# Fitting a minibinder to ribonuclease VapC

How does a small protein grip a surface where greasy side chains lie among carboxylates and exposed backbone? Covering nonpolar groups pays, but polar groups stripped of water need new partners. This site on ribonuclease VapC from Actinomycetes poses that problem to an 88-residue helical minibinder. Every structure and binding effect here is computed by a predictive model, not measured.

Target sequence: MIVLNASAMVEALVGAEPSAELLLALEGEIHAPHLLDGEVLSVLRGLERGSVLEPERAQQALDDYWSFTVIRHDLEPLAGRVWQLRHQFTSYDASYVALAVALDAPLVTCDRKLATAGHRAQVLGPRGS

Starting binder: SPRRSELLAFRKSISYFRKIVREGGPEAIAILRRFGESDGLGLEEADRVVAEMERSDDPDLRQFAKFYRSADPADRRRAAAFAKEQLQ

Folding the sequences together gives this model.
């Protein structure tokens, strides 16, 4: 069981060389807030608009994303914890942290700010970002 | 890119395996158990069980089989070993 954020999902979908650690984490049961869909779409759109991804690659990445079975969670049960974290993280980032704590599951992320101390979620992610 | 989808194929198949274990009926779980029992018996034995999945009315078993078929032989062996370990 893992909680997966958009940075880790996008790295798996379109990263040059996704790490063995990330690919191993994707063998877990994948949990996320519903907002993961909007974030993945937003990142892929940005990469296409910035000419980092050709349109065909962006579409294939989106199709691969929908091929994963993600267990999506409503924000409302997490809102109290998200609010407690408002001084440390954005509401989006806090939603992933709050879910990871609620499930007692590792948070898988490529985002360095989520790998640092300041929450009690176990973080798994690529080193050295 | 079709190449990225192939690199992810094992993980996508595991995603559907876990969904079936979580939400599937006893018949779908029994097929996954027989798939796990093919571990160490060669890919031909696994392929017989996977052919049954491809004909199943369960769309999640069909998706598992689809992504399994897209994986390389080493990852296909890993999938059978994984299923055996998970379903003992």
């Amino acid at each position: 069981m893992i909680v997966l954020n958009a940075s880790a999902m996008v790295e798996a979908l379109v990263g040059a060389e996704p790490s063995a650690e990330l690919l191993l984490a994707l063998e877990g049961e994948i949990h996320a807030p519903h907002l993961l869909d909007g974030e993945v779409l937003s990142v892929l759109r940005g990469l296409e608009r910035g000419s980092v991804l050709e349109p065909e690659r962006a579409q294939q990445a989106l199709d691969d994303y929908w091929s994963f079975t993600v267990i999506r969670h409503d924000l409302e049960p997490l809102a109290g914890r998200v609010w407690q974290l408002r001084h440390q993280f954005t509401s989006y980032d806090a939603s992933y942290v709050a879910l990871a704590v609620a499930l007692d599951a590792p948070l898988v992320t490529c985002d360095r700010k989520l790998a640092t101390a300041g929450h009690r979620a176990q973080v798994l992610g690529p080193r050295g970002s | 890119s079709p190449r990225r989808s192939e690199l992810l194929a094992f993980r996508k198949s595991i995603s559907y395996f876990r969904k079936i274990v979580r939400e599937g009926g006893p018949e779908a779980i029994a097929i996954l158990r027989r798939f796990g029992e093919s571990d160490g018996l060669g890919l031909e034995e696994a392929d017989r069980v996977v052919a049954e999945m491809e004909r199943s009315d369960d769309p999640d078993l069909r998706q598992f089989a689809k992504f399994y078929r897209s994986a390389d032989p080493a990852d296909r062996r890993r999938a059978a070993a994984f299923a055996k370990e998970q379903l003992q």

Each mutant is made from the running best, initially this starting binder.

## Phenylalanine 67 to serine

The binder's Phe67, in helix 4, rests against the target's Ser67. Does a change to serine gain or lose affinity?

It loses a great deal of predicted affinity. No reliable pose emerges, so contacts cannot tell us why, though the ring may also support the binder's fold.

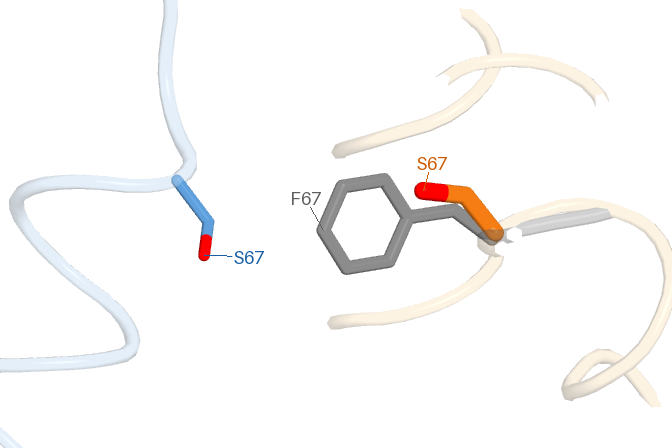
Phenylalanine 67 (gray) to serine (orange), overlaid on the earlier pose beside target Ser67 (blue). Only one of the repeated predictions is pictured each time, with dashes for its possible hydrogen bonds; a bond that most other predictions lack is treated as absent in the text.

## Leucine 8 to phenylalanine

Leu8, in the binder's first helix, touches target Phe68. How should a phenylalanine mutant rank against the running best?

Far below it in predicted binding. The ring reaches target Ala12, Leu13, Asp64 and Phe68, but binder Ser5 loses its hydrogen bonds and binder Lys12 leaves Phe68. The added bulk probably unsettles its neighbours.

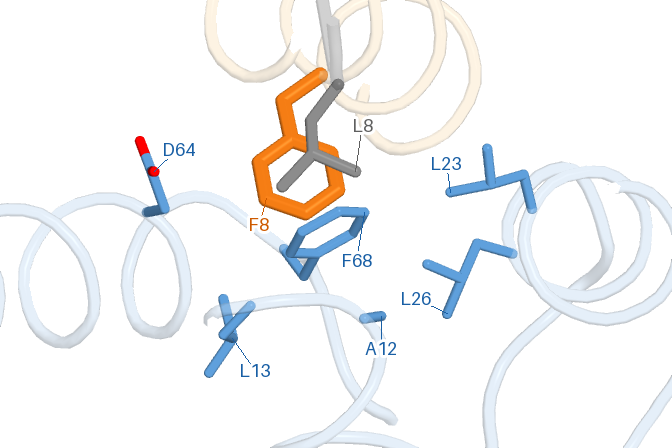
Leucine 8 to phenylalanine, with target Ala12, Leu13, Asp64 and Phe68.

## Serine 1 to asparagine

Ser1, in the binder's opening loop, only grazes target Arg57 and Gln60. Does asparagine disrupt association?

Yes, modelled association is severely disrupted. The mutant finds no dependable pose, which such faint contacts do not explain.

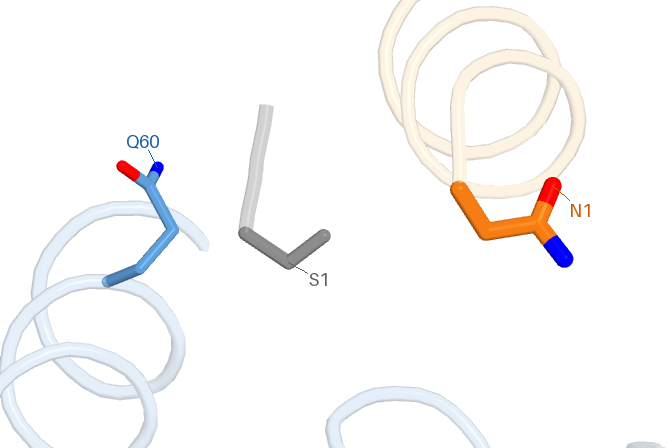
Serine 1 to asparagine, overlaid on the earlier pose near target Gln60.

## Serine 5 to glutamate

The binder's Ser5, in helix 1, hydrogen-bonds to target Gln60 and Asp64. Is affinity gained or lost with glutamate?

Much is lost, the model predicts. The binder sits differently, and glutamate finds no lasting partner. Repulsion from target Asp64 is a plausible cause.

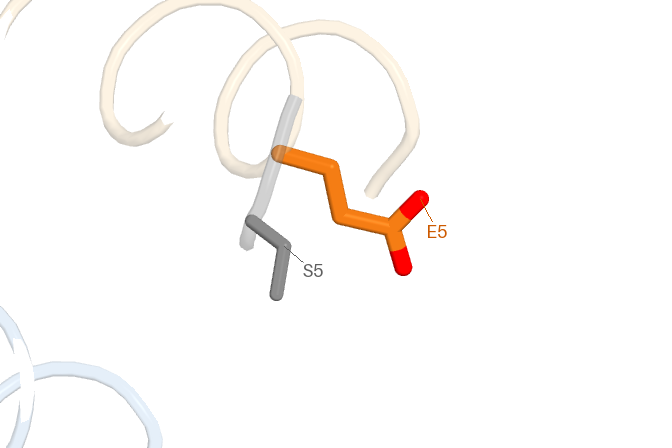
Serine 5 to glutamate, with the old binder overlaid on the new pose.

## Arginine 22 to tyrosine

Farther along helix 1, binder Arg22 forms a salt bridge with target Glu29 and leans on target Ile71. Is binding worse or better with tyrosine?

Predicted binding is far worse. No convincing pose remains, perhaps because a neutral ring cannot replace the charge pair.

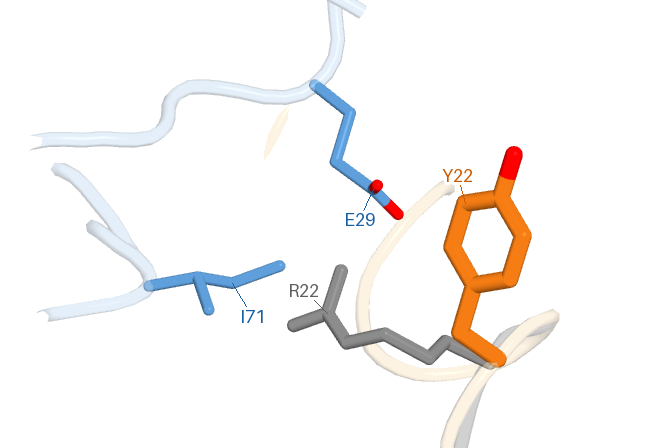
Arginine 22 to tyrosine, overlaid on the earlier pose beside target Glu29 and Ile71.

## Arginine 11 to leucine

The binder's Arg11, in helix 1, lies against target Leu23, Leu26 and Phe68, hydrogen-bonds to the Leu23 backbone and pairs with target Glu27. How does a leucine mutant compare?

It outperforms the running best in computed affinity and takes its place. Leucine keeps the Leu26 and Phe68 contacts, although arginine's polar links and binder Ser5's hydrogen bonds disappear. A compact hydrocarbon probably suits this greasy patch better than a long, charged chain.

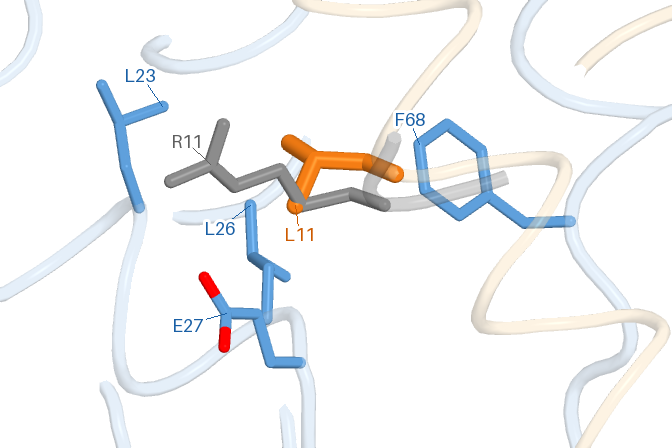
Arginine 11 to leucine, with target Leu23, Leu26, Glu27 and Phe68.

## Leucine 11 to methionine

Binder Leu11 now sits on target Leu26 and Phe68. Does methionine gain or lose affinity?

It loses heavily in the prediction. Methionine touches target Leu23 and Phe68 but misses Leu26. Being nonpolar seems insufficient, and leucine's branched shape may matter.

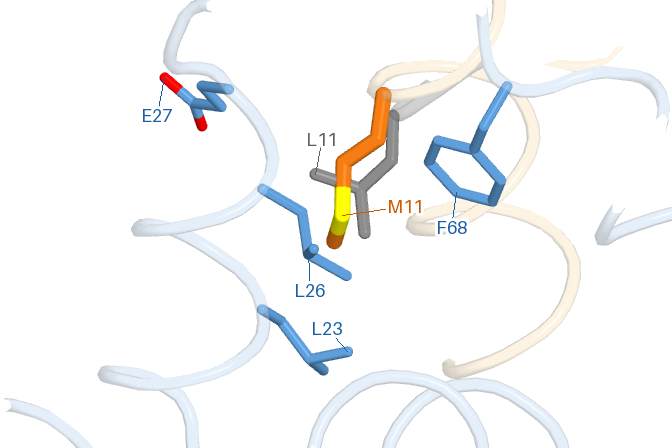
Leucine 11 to methionine, with target Leu23, Leu26, Glu27 and Phe68.

## Phenylalanine 10 to histidine

In helix 1, binder Phe10 lies against target Glu27. Where should the histidine mutant rank?

About level with the running best in modelled binding, and it is not kept. Histidine hydrogen-bonds to Glu27, perhaps only repaying the cost of shedding water.

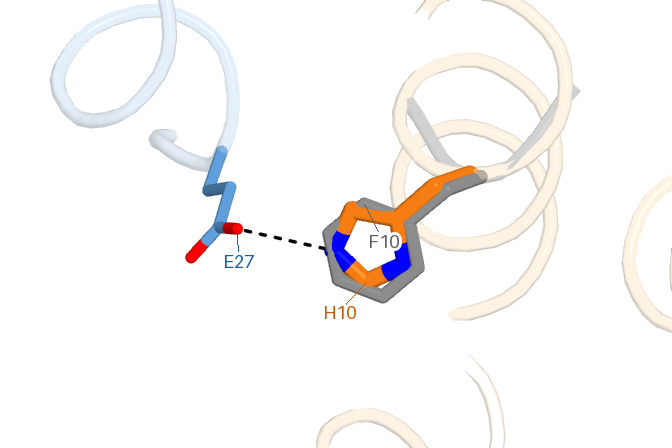
Phenylalanine 10 to histidine, beside target Glu27.

## Arginine 18 to lysine

Binder Arg18, in helix 1, hydrogen-bonds to the target's Glu27 backbone and covers its Gly28 and Glu29. Does lysine disrupt association?

Yes, the predicted disruption is large. Lysine keeps the charge and the packing but lacks the backbone bond, suggesting that this bond matters.

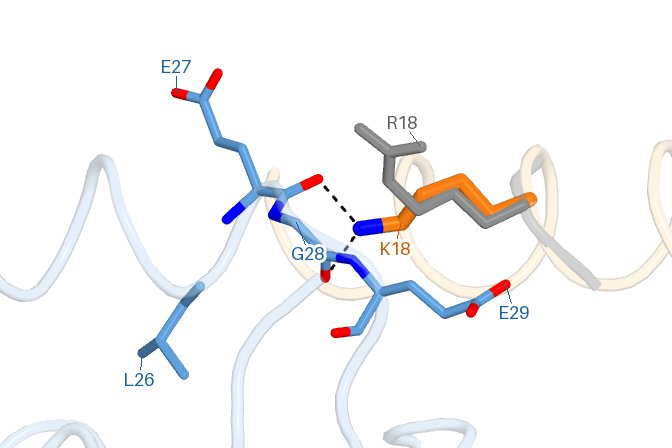
Arginine 18 to lysine, with target Leu26, Glu27, Gly28 and Glu29.

## Arginine 4 to leucine

Early in helix 1, binder Arg4 hydrogen-bonds to the target backbone at Ala12, Leu13, Gly15 and Ala16, and touches target Val14 and Pro18. Does leucine gain or lose affinity?

Neither: computed affinity is essentially unchanged, and arginine stays. Leucine retains only Pro18, but new contacts from binder Leu8 to target Phe68 and binder Leu11 to target Glu27 may compensate.

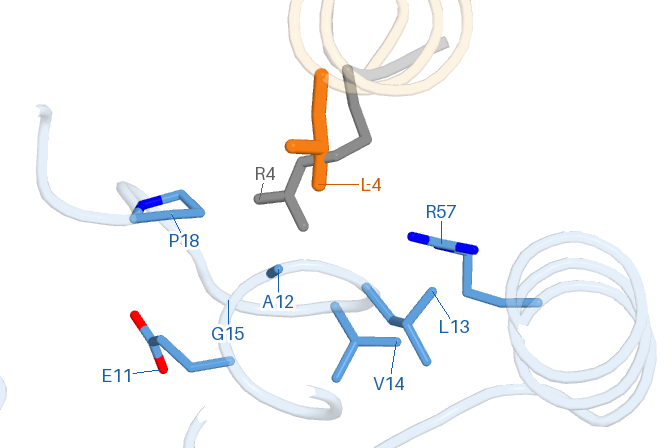
Arginine 4 to leucine, with target Ala12, Leu13, Val14, Gly15 and Pro18.

## Glutamate 6 to alanine

Binder Glu6, in helix 1, has no persistent contact with the target. Is binding worse or better with alanine?

Neither, by prediction, and the change is set aside. Alanine also finds no partner, which probably explains the indifference.

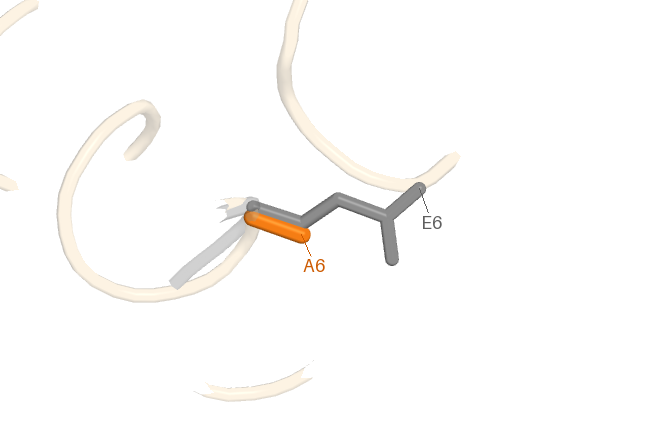
Glutamate 6 to alanine, with no target residue close enough to show.

## Arginine 78 to phenylalanine

From helix 5, binder Arg78 makes a salt bridge to target Glu27. How does a phenylalanine mutant compare with the running best?

It falls far short in expected affinity. The ring merely brushes Glu27, so the lost charge pair is the likely cause.

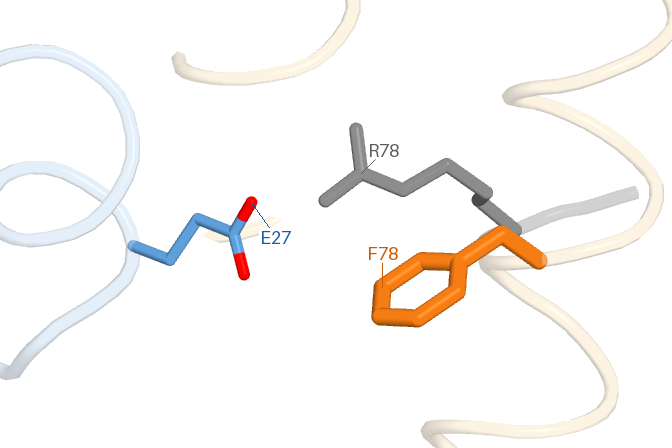
Arginine 78 to phenylalanine, beside target Glu27.

## Phenylalanine 67 to isoleucine

Return to binder Phe67, resting on target Ser67. Does isoleucine gain or lose affinity?

It loses predicted affinity. Isoleucine makes no sustained target contact. Taken with the serine mutant, this suggests that the position needs the ring's reach or bulk.

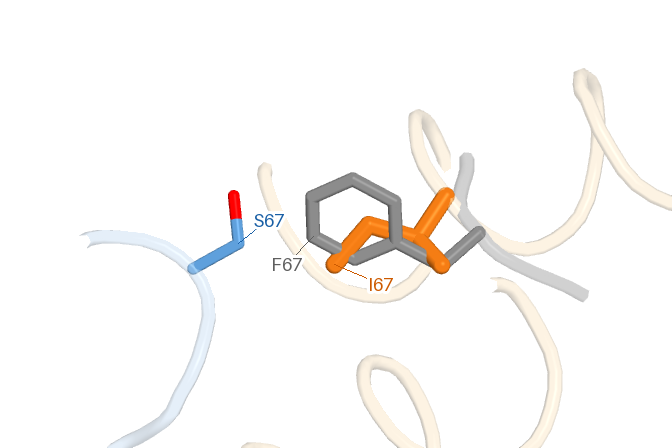
Phenylalanine 67 to isoleucine, beside target Ser67.

## Lysine 12 to asparagine

Binder Lys12, in helix 1, forms a salt bridge with target Asp64 and lies along target Ser67 and Phe68. How should asparagine rank?

Below the running best in computed binding. It preserves both packing contacts but loses the salt bridge, which probably accounts for the drop.

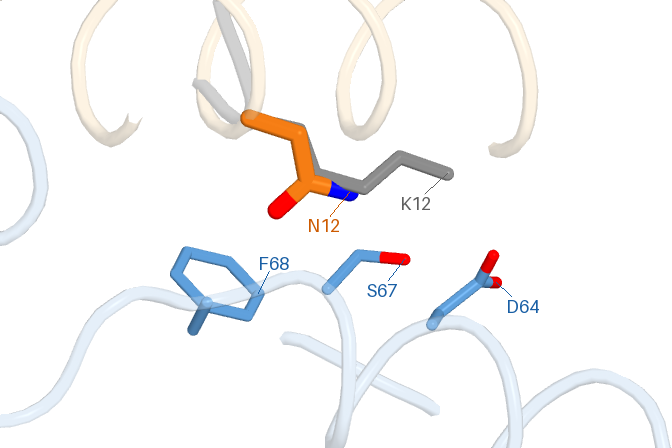
Lysine 12 to asparagine, with target Asp64, Ser67 and Phe68.

## Arginine 18 to histidine

Binder Arg18 still bonds to the target's Glu27 backbone and covers its Gly28 and Glu29. Does histidine disrupt association?

No, predicted association is promoted, and this mutant, which also carries Leu11, becomes the running best. Histidine keeps the packing and hydrogen-bonds to the backbones of both Glu27 and Glu29. Across lysine, arginine and histidine, backbone bonding appears to matter more than charge.

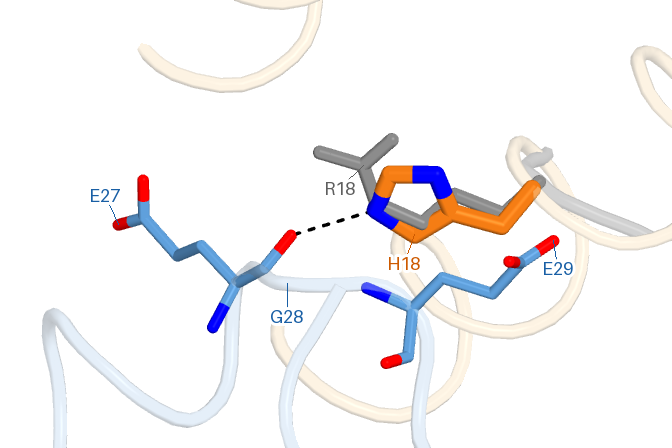
Arginine 18 to histidine, with target Glu27, Gly28 and Glu29.

## Lysine 12 to leucine

Binder Lys12 now rests on target Asp64 as well as pairing with it, and still touches target Ser67 and Phe68. Is affinity gained or lost with leucine?

Modelled affinity falls steeply. The binder adopts another pose, with leucine against target Ala20, Leu23 and Leu24. As with asparagine, the salt bridge is gone, and a greasy replacement may also favor a competing placement.

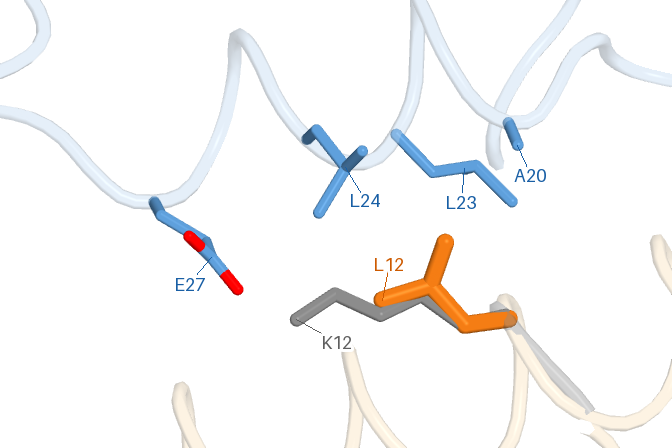
Lysine 12 to leucine, with the old binder overlaid on the new pose near target Ala20, Leu23, Leu24 and Glu27.

## Leucine 11 to tryptophan

Binder Leu11 contacts target Leu26 and Phe68. Is binding worse or better with tryptophan?

Worse, according to the prediction. Tryptophan keeps both contacts and adds target Leu23, while binder Arg4 leaves target Val14. The ring may be too bulky for the helix to settle as well.

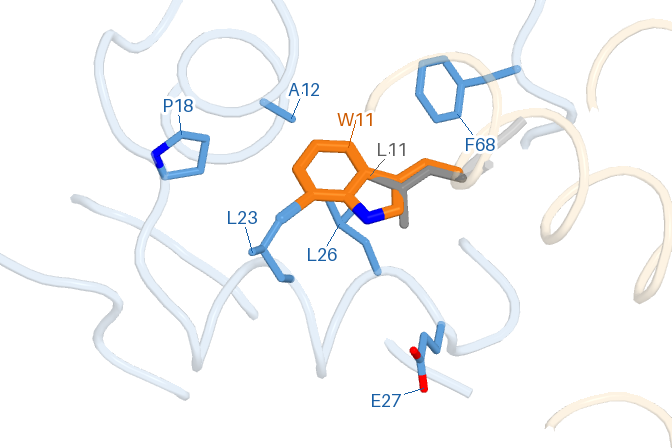
Leucine 11 to tryptophan, with target Leu23, Leu26, Glu27 and Phe68.

## What the target asks of a binder

The best design overall combines arginine 11 to leucine with arginine 18 to histidine. Its predicted binding is far better than the starting binder's, and its interface is modelled with confidence.

Final binder: SPRRSELLAFLKSISYFHKIVREGGPEAIAILRRFGESDGLGLEEADRVVAEMERSDDPDLRQFAKFYRSADPADRRRAAAFAKEQLQ

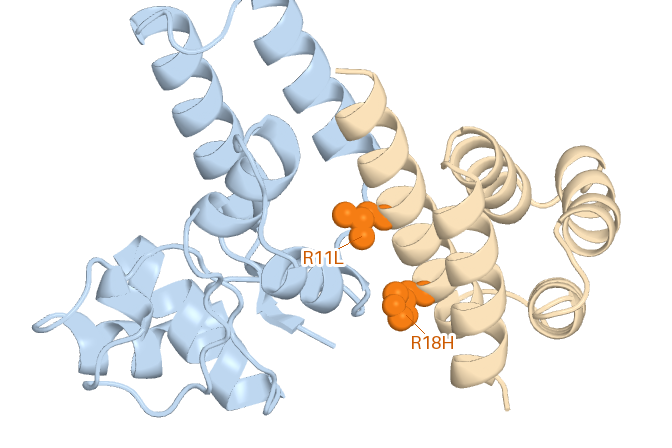
The whole final complex, with the target pale blue, the binder pale orange and the changed side chains, Leu11 and His18, as orange spheres.

The binder's first helix carries most of the interface. The predictions favor leucine at binder positions 8 and 11, against the target's nonpolar patch around Phe68, and histidine at position 18, bonding to the backbone of the target's Glu27 and Glu29. They also favor positive side chains at binder positions 12, 22 and 78, paired respectively with target Asp64, Glu29 and Glu27, along with phenylalanine at position 67. Binder Ser15 hydrogen-bonds to target Thr69, though no mutant tests its importance.

Binder positions 4, 6 and 10 tolerate the changes tried. The predictions argue against aromatic bulk at 8 or 11, methionine at 11, lysine at 18, glutamate at 5, neutral replacements for the salt-bridging residues and, for unclear reasons, asparagine at 1. On this surface, they favor matching shape and well-placed polar groups over simply touching more of the target.